# Designing a minibinder against ribosomal protein S17

The target is the bacterial 30S ribosomal protein S17.

Target sequence: MSKKILQGEIVSLKQPRTAVIKVTARKTHSKYHKQYTVFRRYQARLPEGEWGLGDVVQITECRPLTRTMRWEVTGKVK

Starting binder sequence: QEVTEEEIIDLIEDTIVNIRTLIEVIRAFRAAREENGEDYSEEDLEEDLAIIAEILEFVIELIEELIELIEEYQ

Predicted structure:
Amino acid sequence: MSKKILQGEIVSLKQPRTAVIKVTARKTHSKYHKQYTVFRRYQARLPEGEWGLGDVVQITECRPLTRTMRWEVTGKVK
Amino acid sequence: QEVTEEEIIDLIEDTIVNIRTLIEVIRAFRAAREENGEDYSEEDLEEDLAIIAEILEFVIELIEELIELIEEYQ
């Protein structure tokens, strides 16, 4: 069973051990070849470490920890 | 940790981007229907509507988050 992996920017660290991650998705309509961009925000569990607003991180899908948290931060890109 | 005005403004801006994307997509699908005419099938329409609905759900998600931030802002 493969887990989904996304990359995004930390936009909030206000909740304990939790980051809000802004993911920019560029989607293409296969038939019309139109590309469009949307933003989504995900709540992800933060492991111990140094994290800051603006950090670009990798989040990985996990078993739901809460009704709204199904992701965890598994790496720092920048 | 307190919600800031900057956080609220940033979320408003992201929501506006998603709304503009929705408008662009609707316009693109309308143009494609006009160009393809009789070749535009019921399956094409269902796919287009599903994409519109998906983007609309993303807009709703951000608006719900915005409401929560506004309620917590001091």

None of these binders was made or tested, so every structure and outcome here is computed rather than measured.

## Variant 1

What does Q1H/V17E do to the starting design, the first incumbent?

The pair is computed to be unfavorable, and the incumbent stays. Binder Q1, in a loop, hydrogen-bonds to the backbone of target L13, while V17 on helix 1 rests against target F39. The variant cannot be placed reliably on the target. A charge beside an aromatic ring may be costly, but the two substitutions are not separated here.

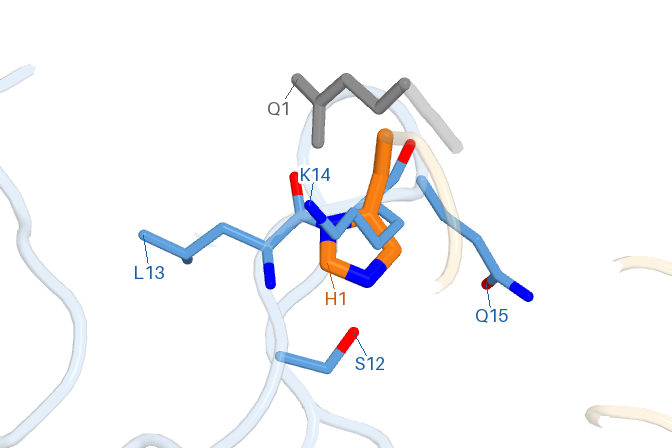
Q1H overlaid on the earlier pose near target L13 and K14, with the old side chain gray, the new one orange and target residues blue. Each close-up shows one of several predicted models, with close polar atoms joined by dashes; the text goes by what most predictions agree on, which may be fewer bonds.

## Variant 2

How does E7G/D14E/F29Q, all on helix 1, fare?

It ranks far lower, with no dependable binding geometry. In the incumbent, E7 only grazes the target, D14 forms salt bridges with target K22 and R41, and F29 lies against target H29 and Y32. Glycine could weaken the helix, glutamate lengthens the acidic side chain, and glutamine removes a ring. Any of these might contribute.

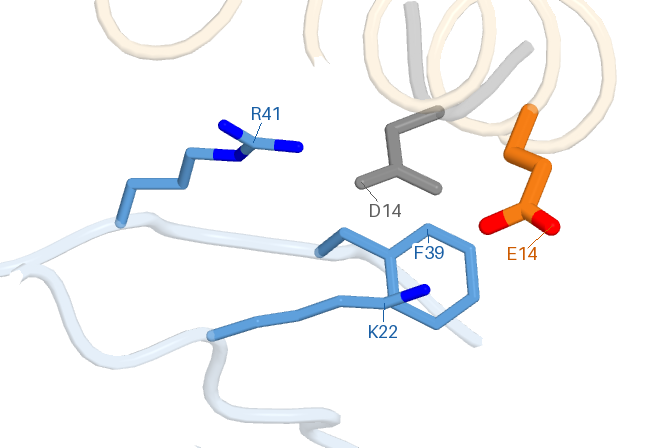
D14E overlaid on the earlier pose beside target K22, F39 and R41.

## Variant 3

Is V17W/F58I expected to help or hurt?

It is expected to help and becomes the incumbent. Binder W17 keeps valine's contact with target F39 and also reaches target T37, hydrogen-bonding to its backbone. On helix 2, I58 retains target R40 but releases V38, and binder E54 gains a salt bridge to R40. Tryptophan's broad ring and hydrogen-bond donor plausibly suit an exposed strand, though the gain belongs to the pair.

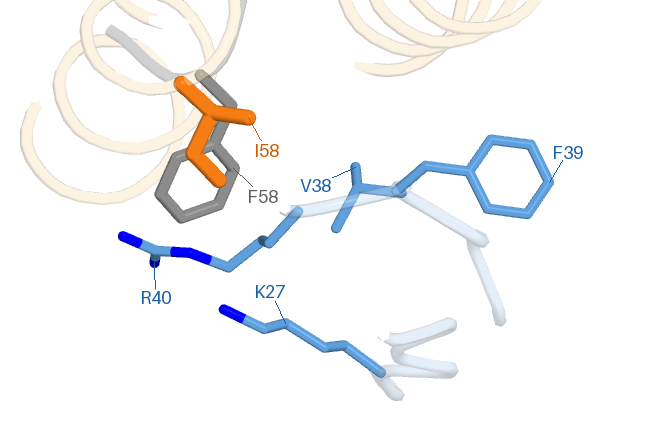
F58I beside target K27, V38, F39 and R40.

## Variant 4

What follows from Q1F/L62Y/E65W?

A large loss is predicted, so the incumbent is kept. Binder Q1 sits against target L13 and K14, while L62 and E65 on helix 2 meet target R41, the glutamate through a salt bridge. The new rings remove that charge pairing and may crowd the site, but the modelled complex is too uncertain to show this.

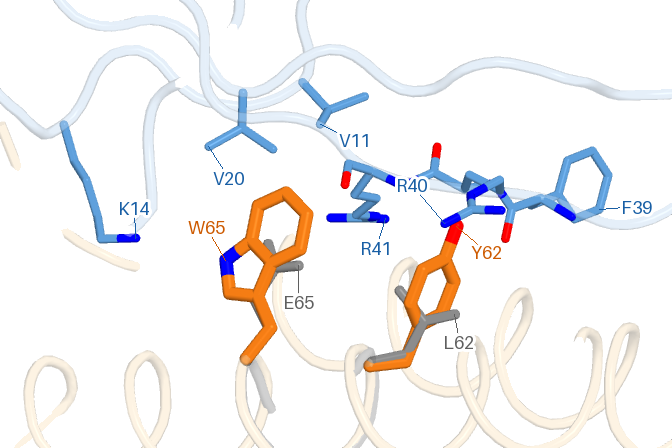
L62Y and E65W overlaid on the earlier pose near target F39, R40 and R41.

## Variant 5

Where does A32L/I51V rank?

It ranks about level and is not adopted. Binder L32 on helix 1 touches target Y32, as alanine does. On helix 2, position 51 trades target H29 for Y36, and binder E54 loses its salt bridge to target R40. These shifts either offset one another or matter little.

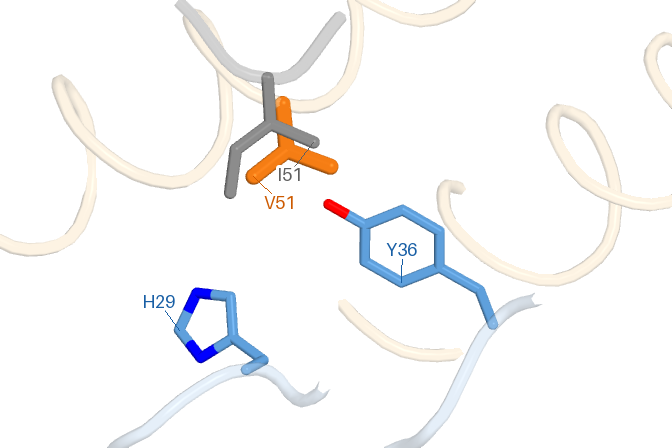
I51V with target H29 and Y36.

## Variant 6

What happens with Y40F/I51V?

The pair is predicted to be tolerated, without displacing the incumbent. In a binder loop, F40 settles against target Y32, which the tyrosine only brushes. The shorter V51 draws away from target H29 and scarcely reaches Y36. Close packing at position 51 seems dispensable in this setting.

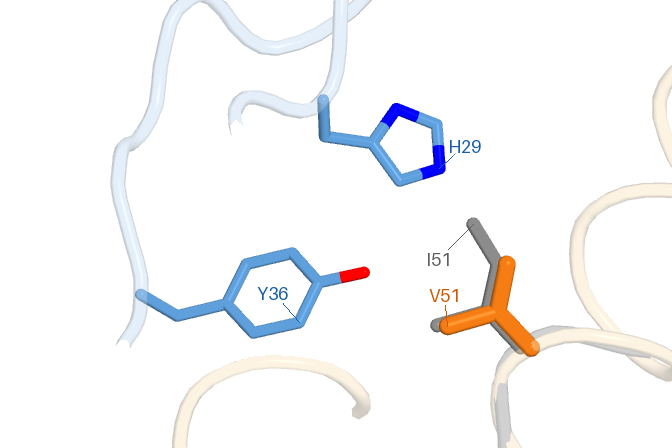
I51V near target H29 and Y36.

## Variant 7

How does L11Q/W17S/I51V compare with the incumbent?

It is predicted to be severely damaging, and no trustworthy complex emerges. In the incumbent, L11 on helix 1 leans on target R41, W17 covers target T37 and F39, and I51 meets target H29. Since I51V appears in tolerated variants, the likelier cause is the loss of nonpolar surface at position 11, 17 or both.

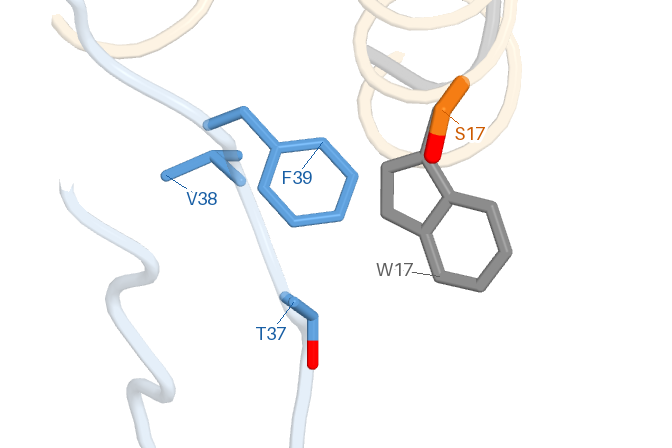
W17S overlaid on the earlier pose along target T37, V38 and F39.

## Variant 8

What is the effect of A28F/A32Y/I51V?

This set is computed to be favorable, and all three substitutions carry forward. Binder A28 on helix 1 has no lasting partner, whereas F28 reaches target Y32 and K34. The binder's new Y32 keeps alanine's contact with the target's Y32. Binder V51 shifts from target H29 to Y36, and the salt bridge from binder E54 to target R40 disappears. Earlier variants containing I51V bring no gain, which points toward the added rings without isolating either.

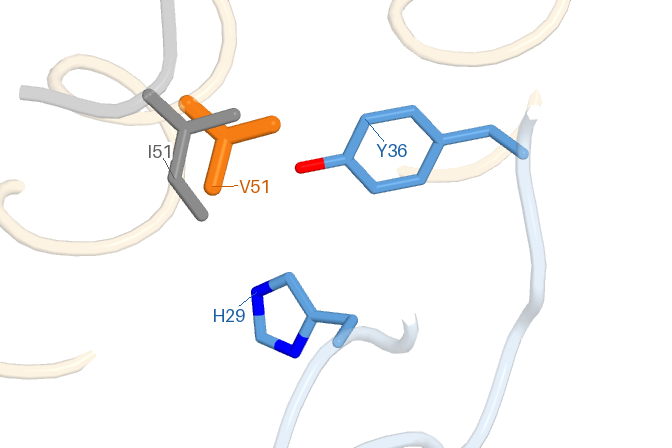
I51V alongside target H29 and Y36.

## Variant 9

What does V25W do on its own?

It ranks higher and becomes the incumbent. On helix 1, valine touches only target Y36, while tryptophan spreads across target H29, Y32, K34 and Y36. The large ring appears to suit this patch of aromatic side chains and lysine's nonpolar stem. The predicted gain comes despite binder F29, D44 and V51 losing their packing against target H29, K31 and Y36, respectively.

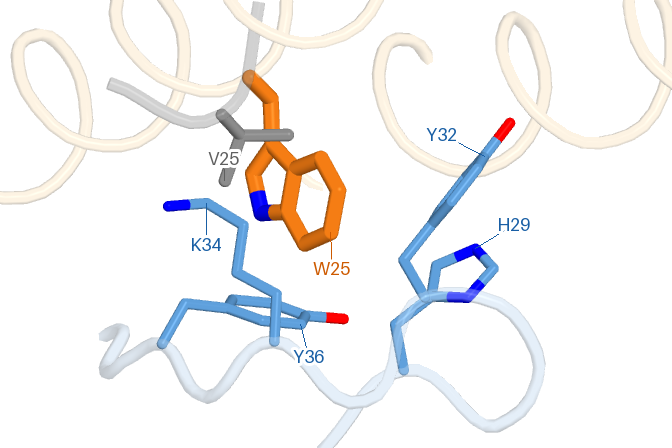
V25W among target H29, Y32, K34 and Y36.

## Variant 10

How does the design respond to E7D/N18R/I58V?

It suffers a large predicted loss, and its placement becomes uncertain. In the incumbent, N18 on helix 1 lies against target V38 and hydrogen-bonds to the backbone of target F39. Binder I58 contacts target R40, and E7 is peripheral. Arginine may be too long to reproduce asparagine's backbone bond, although the other substitutions could share the blame.

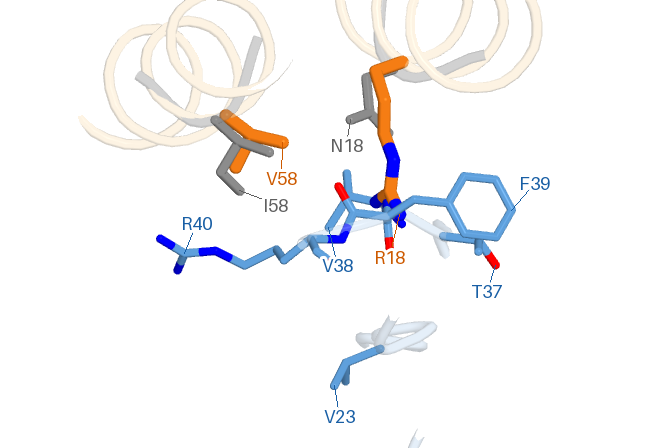
N18R and I58V overlaid on the earlier pose near target V38, F39 and R40.

## Variant 11

Does T21I change the ranking?

It ranks about the same, and threonine is retained. Binder T21 on helix 1 touches target Y36 and hydrogen-bonds to the backbone of target T37. Isoleucine gives up that bond, keeps Y36 and adds target V38, so nonpolar packing may compensate for the missing hydroxyl.

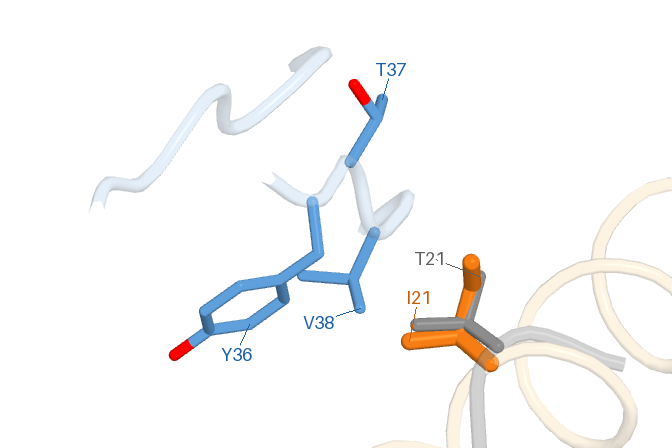
T21I beside target Y36, T37 and V38.

## Variant 12

What is predicted for Q1W/I55L?

The pair is expected to hurt badly, leaving no credible docked arrangement. In the incumbent, Q1 touches target K14, and I55 on helix 2 nestles against target Y36 and V38. A bulky terminal ring or leucine's different branching could disturb the fit, but the contacts do not settle which.

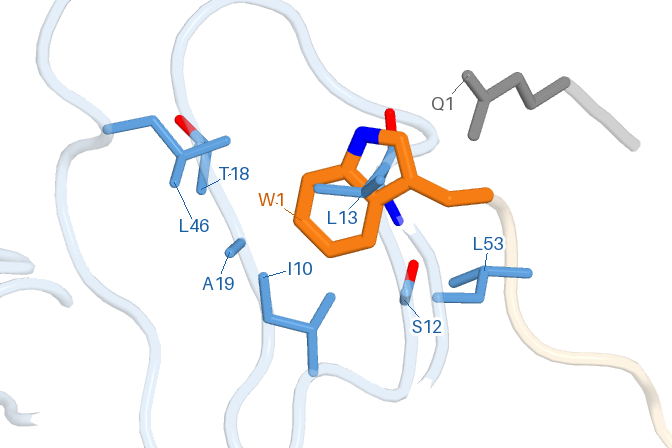
Q1W overlaid on the earlier pose near target I10, S12 and L13.

## Variant 13

Where does Q1H/E57L/E65Q land?

It is computed to be neutral and is not kept. Binder H1 leaves target K14 and just skims S12 and L13, while position 57 on helix 2 has no stable partner before or after. Binder Q65 replaces a salt bridge to target R41 with a hydrogen bond to its backbone, and binder E7 gains a hydrogen bond to target S12. The polar exchanges may roughly balance.

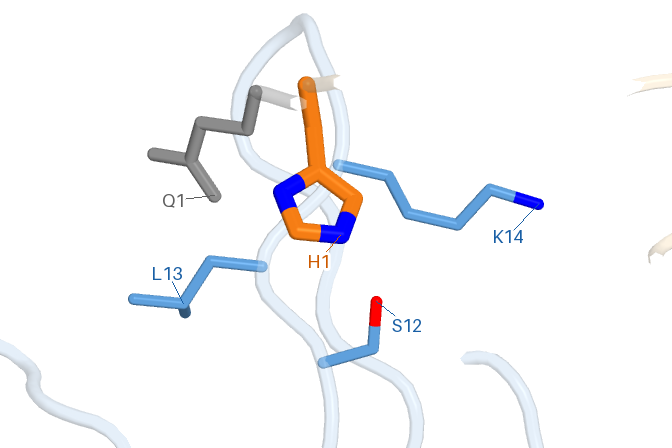
Q1H with target S12, L13 and K14.

## Variant 14

What does Q1H do alone?

It is predicted to be tolerated, with no real gain, so Q1 stays. Histidine keeps the contact with target K14 and adds L13, and binder E24 gains a salt bridge to target K34. This suggests that V17E drives the loss in variant 1, though the surrounding design differs.

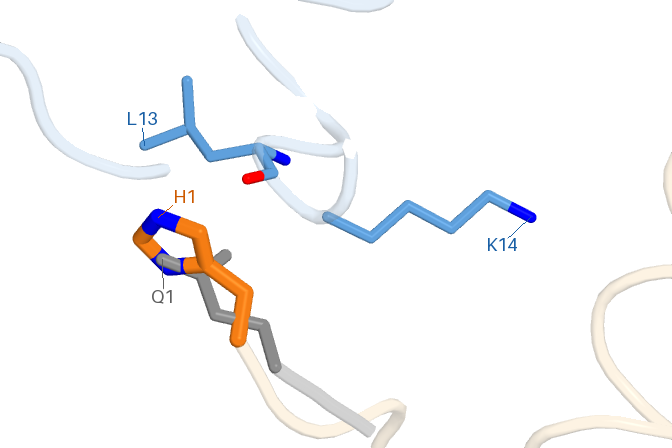
Q1H next to target L13 and K14.

## Variant 15

How does D10Q/N18W/F28Y fare?

It ranks far lower and yields no convincing model of the complex. In the incumbent, D10 on helix 1 hardly reaches target R41, N18 bonds to the backbone of target F39, and F28 rests on target Y32 and K34. As in variant 10, a larger residue replaces N18, making that position a suspect without isolating it.

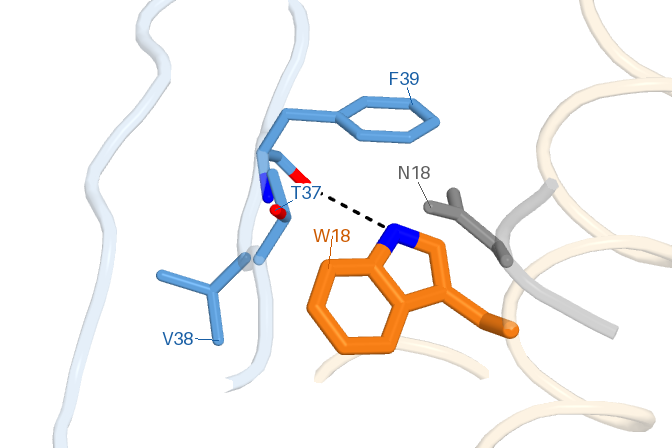
N18W beside target T37, V38 and F39.

## Variant 16

Is D14E/W25F/E65Q expected to help or hurt?

It is expected to hurt, and the incumbent holds. Binder E14 preserves the salt bridges to target K22 and R41, but F25 covers only target K34 and Y36, giving up H29 and Y32. Binder Q65 loses the salt bridge to target R41, and I55 loses target V38. Because E65Q also appears in a neutral variant, the smaller ring at position 25 is the most plausible cause.

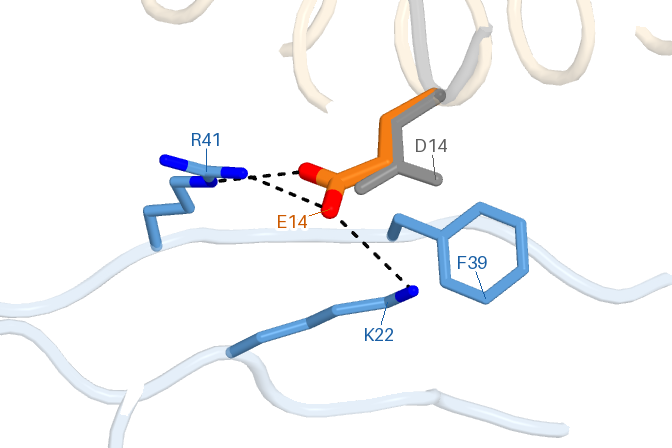
D14E with target K22, F39 and R41.

## Variant 17

What comes of D48M/E61D/E65Q, all on helix 2?

The set is predicted to be advantageous and becomes the incumbent. Binder M48 gives up aspartate's hydrogen bond and packing with target Y32, and D61 loses the salt bridge to target R40. Binder Q65 bonds to the backbone of target R41 instead of pairing with its charge. Elsewhere, binder E7 gains a hydrogen bond to target S12, E43 gains a salt bridge to target K31, and I55 loses target V38. These mixed changes do not clearly explain the gain.

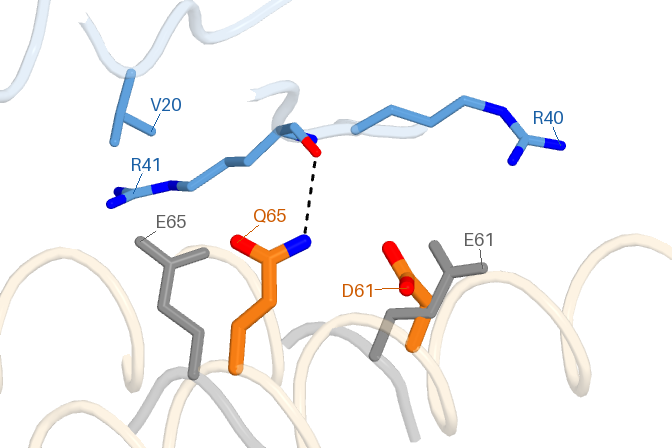
E61D and E65Q near target V20, R40 and R41.

## Variant 18

How does Q1E/N18A/W25V compare?

It is computed to be strongly unfavorable, with no well-defined position on the target. In the incumbent, Q1 shares a backbone hydrogen bond with target K14, N18 bonds to the backbone of target F39, and W25 spans the aromatic patch. Alanine cannot make asparagine's bond and valine lacks tryptophan's reach, so both are plausible contributors.

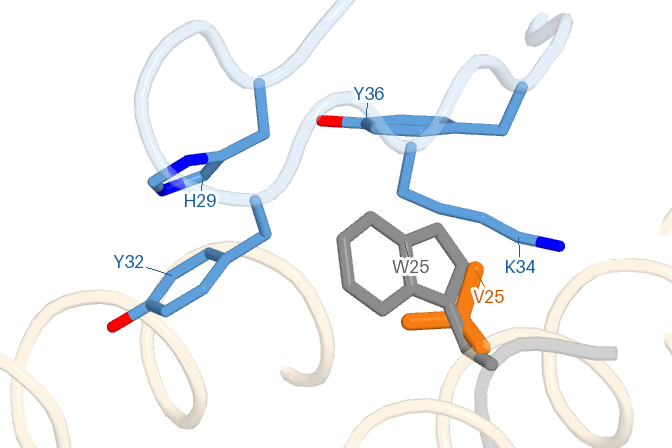
W25V among target H29, Y32, K34 and Y36.

## Variant 19

What is the effect of W25L/D44F?

The result is a predicted loss, and the incumbent stands. Of tryptophan's partners, binder L25 keeps only target Y36. On helix 2, F44 lies against target Y32 but forfeits aspartate's hydrogen bond to it and the salt bridge to target K31. Binder E43 also loses packing against K31, and E68 its salt bridge to target R67. New contacts from binder V3 to target K14 and from I55 to target V38 apparently do not compensate.

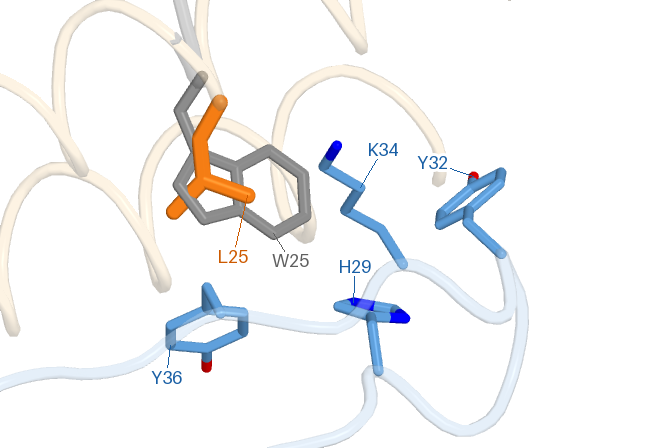
W25L beside target H29, Y32, K34 and Y36.

## What this target wants from a binder

The best design is variant 17, which ranks far higher than the start and carries V17W/V25W/A28F/A32Y/D48M/I51V/F58I/E61D/E65Q.

Final binder sequence: QEVTEEEIIDLIEDTIWNIRTLIEWIRFFRAYREENGEDYSEEDLEEMLAVIAEILEIVIDLIEQLIELIEEYQ

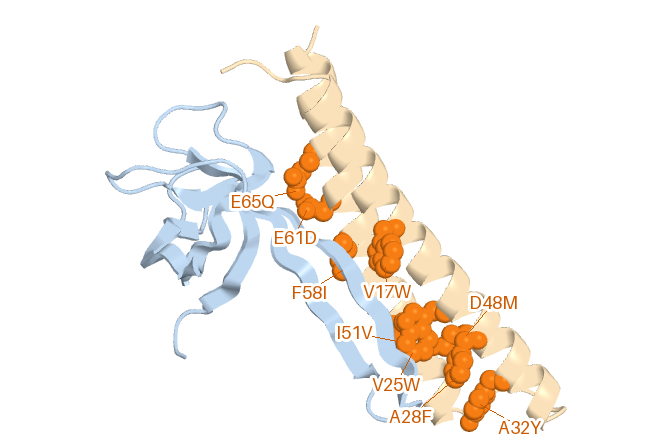
The final complex, with the target pale blue, the binder pale orange and side chains that differ from the start as orange spheres.

The predictions favor large aromatic side chains on helix 1, facing target H29, Y32, K34 and Y36. Binder W25 has the clearest support, as the only substitution predicted to help alone. Binder F28 and Y32 extend that surface, and W17 covers target T37 and F39, though these are supported only in combinations.

Along the target strand, the favored design hydrogen-bonds to the backbone through binder W17, N18, T21 and Q65. Isoleucine is tolerated at position 21, whereas every variant replacing N18 ranks far lower, always with other substitutions present. Binder L11, I55, I58 and L62 supply nonpolar packing along target Y36 to R41.

Acidic residues complement this basic target, with binder D14 pairing with target K22 and R41, and E43 and D44 with target K31. Not every salt bridge is needed, since the best design gives up those at binder positions 61 and 65.

The predictions argue against shrinking W25, replacing N18, or putting serine or glutamate at position 17. Phenylalanine or tryptophan at position 1, and bulky rings at 62 and 65, also warrant caution, as they appear only in combinations with large predicted losses.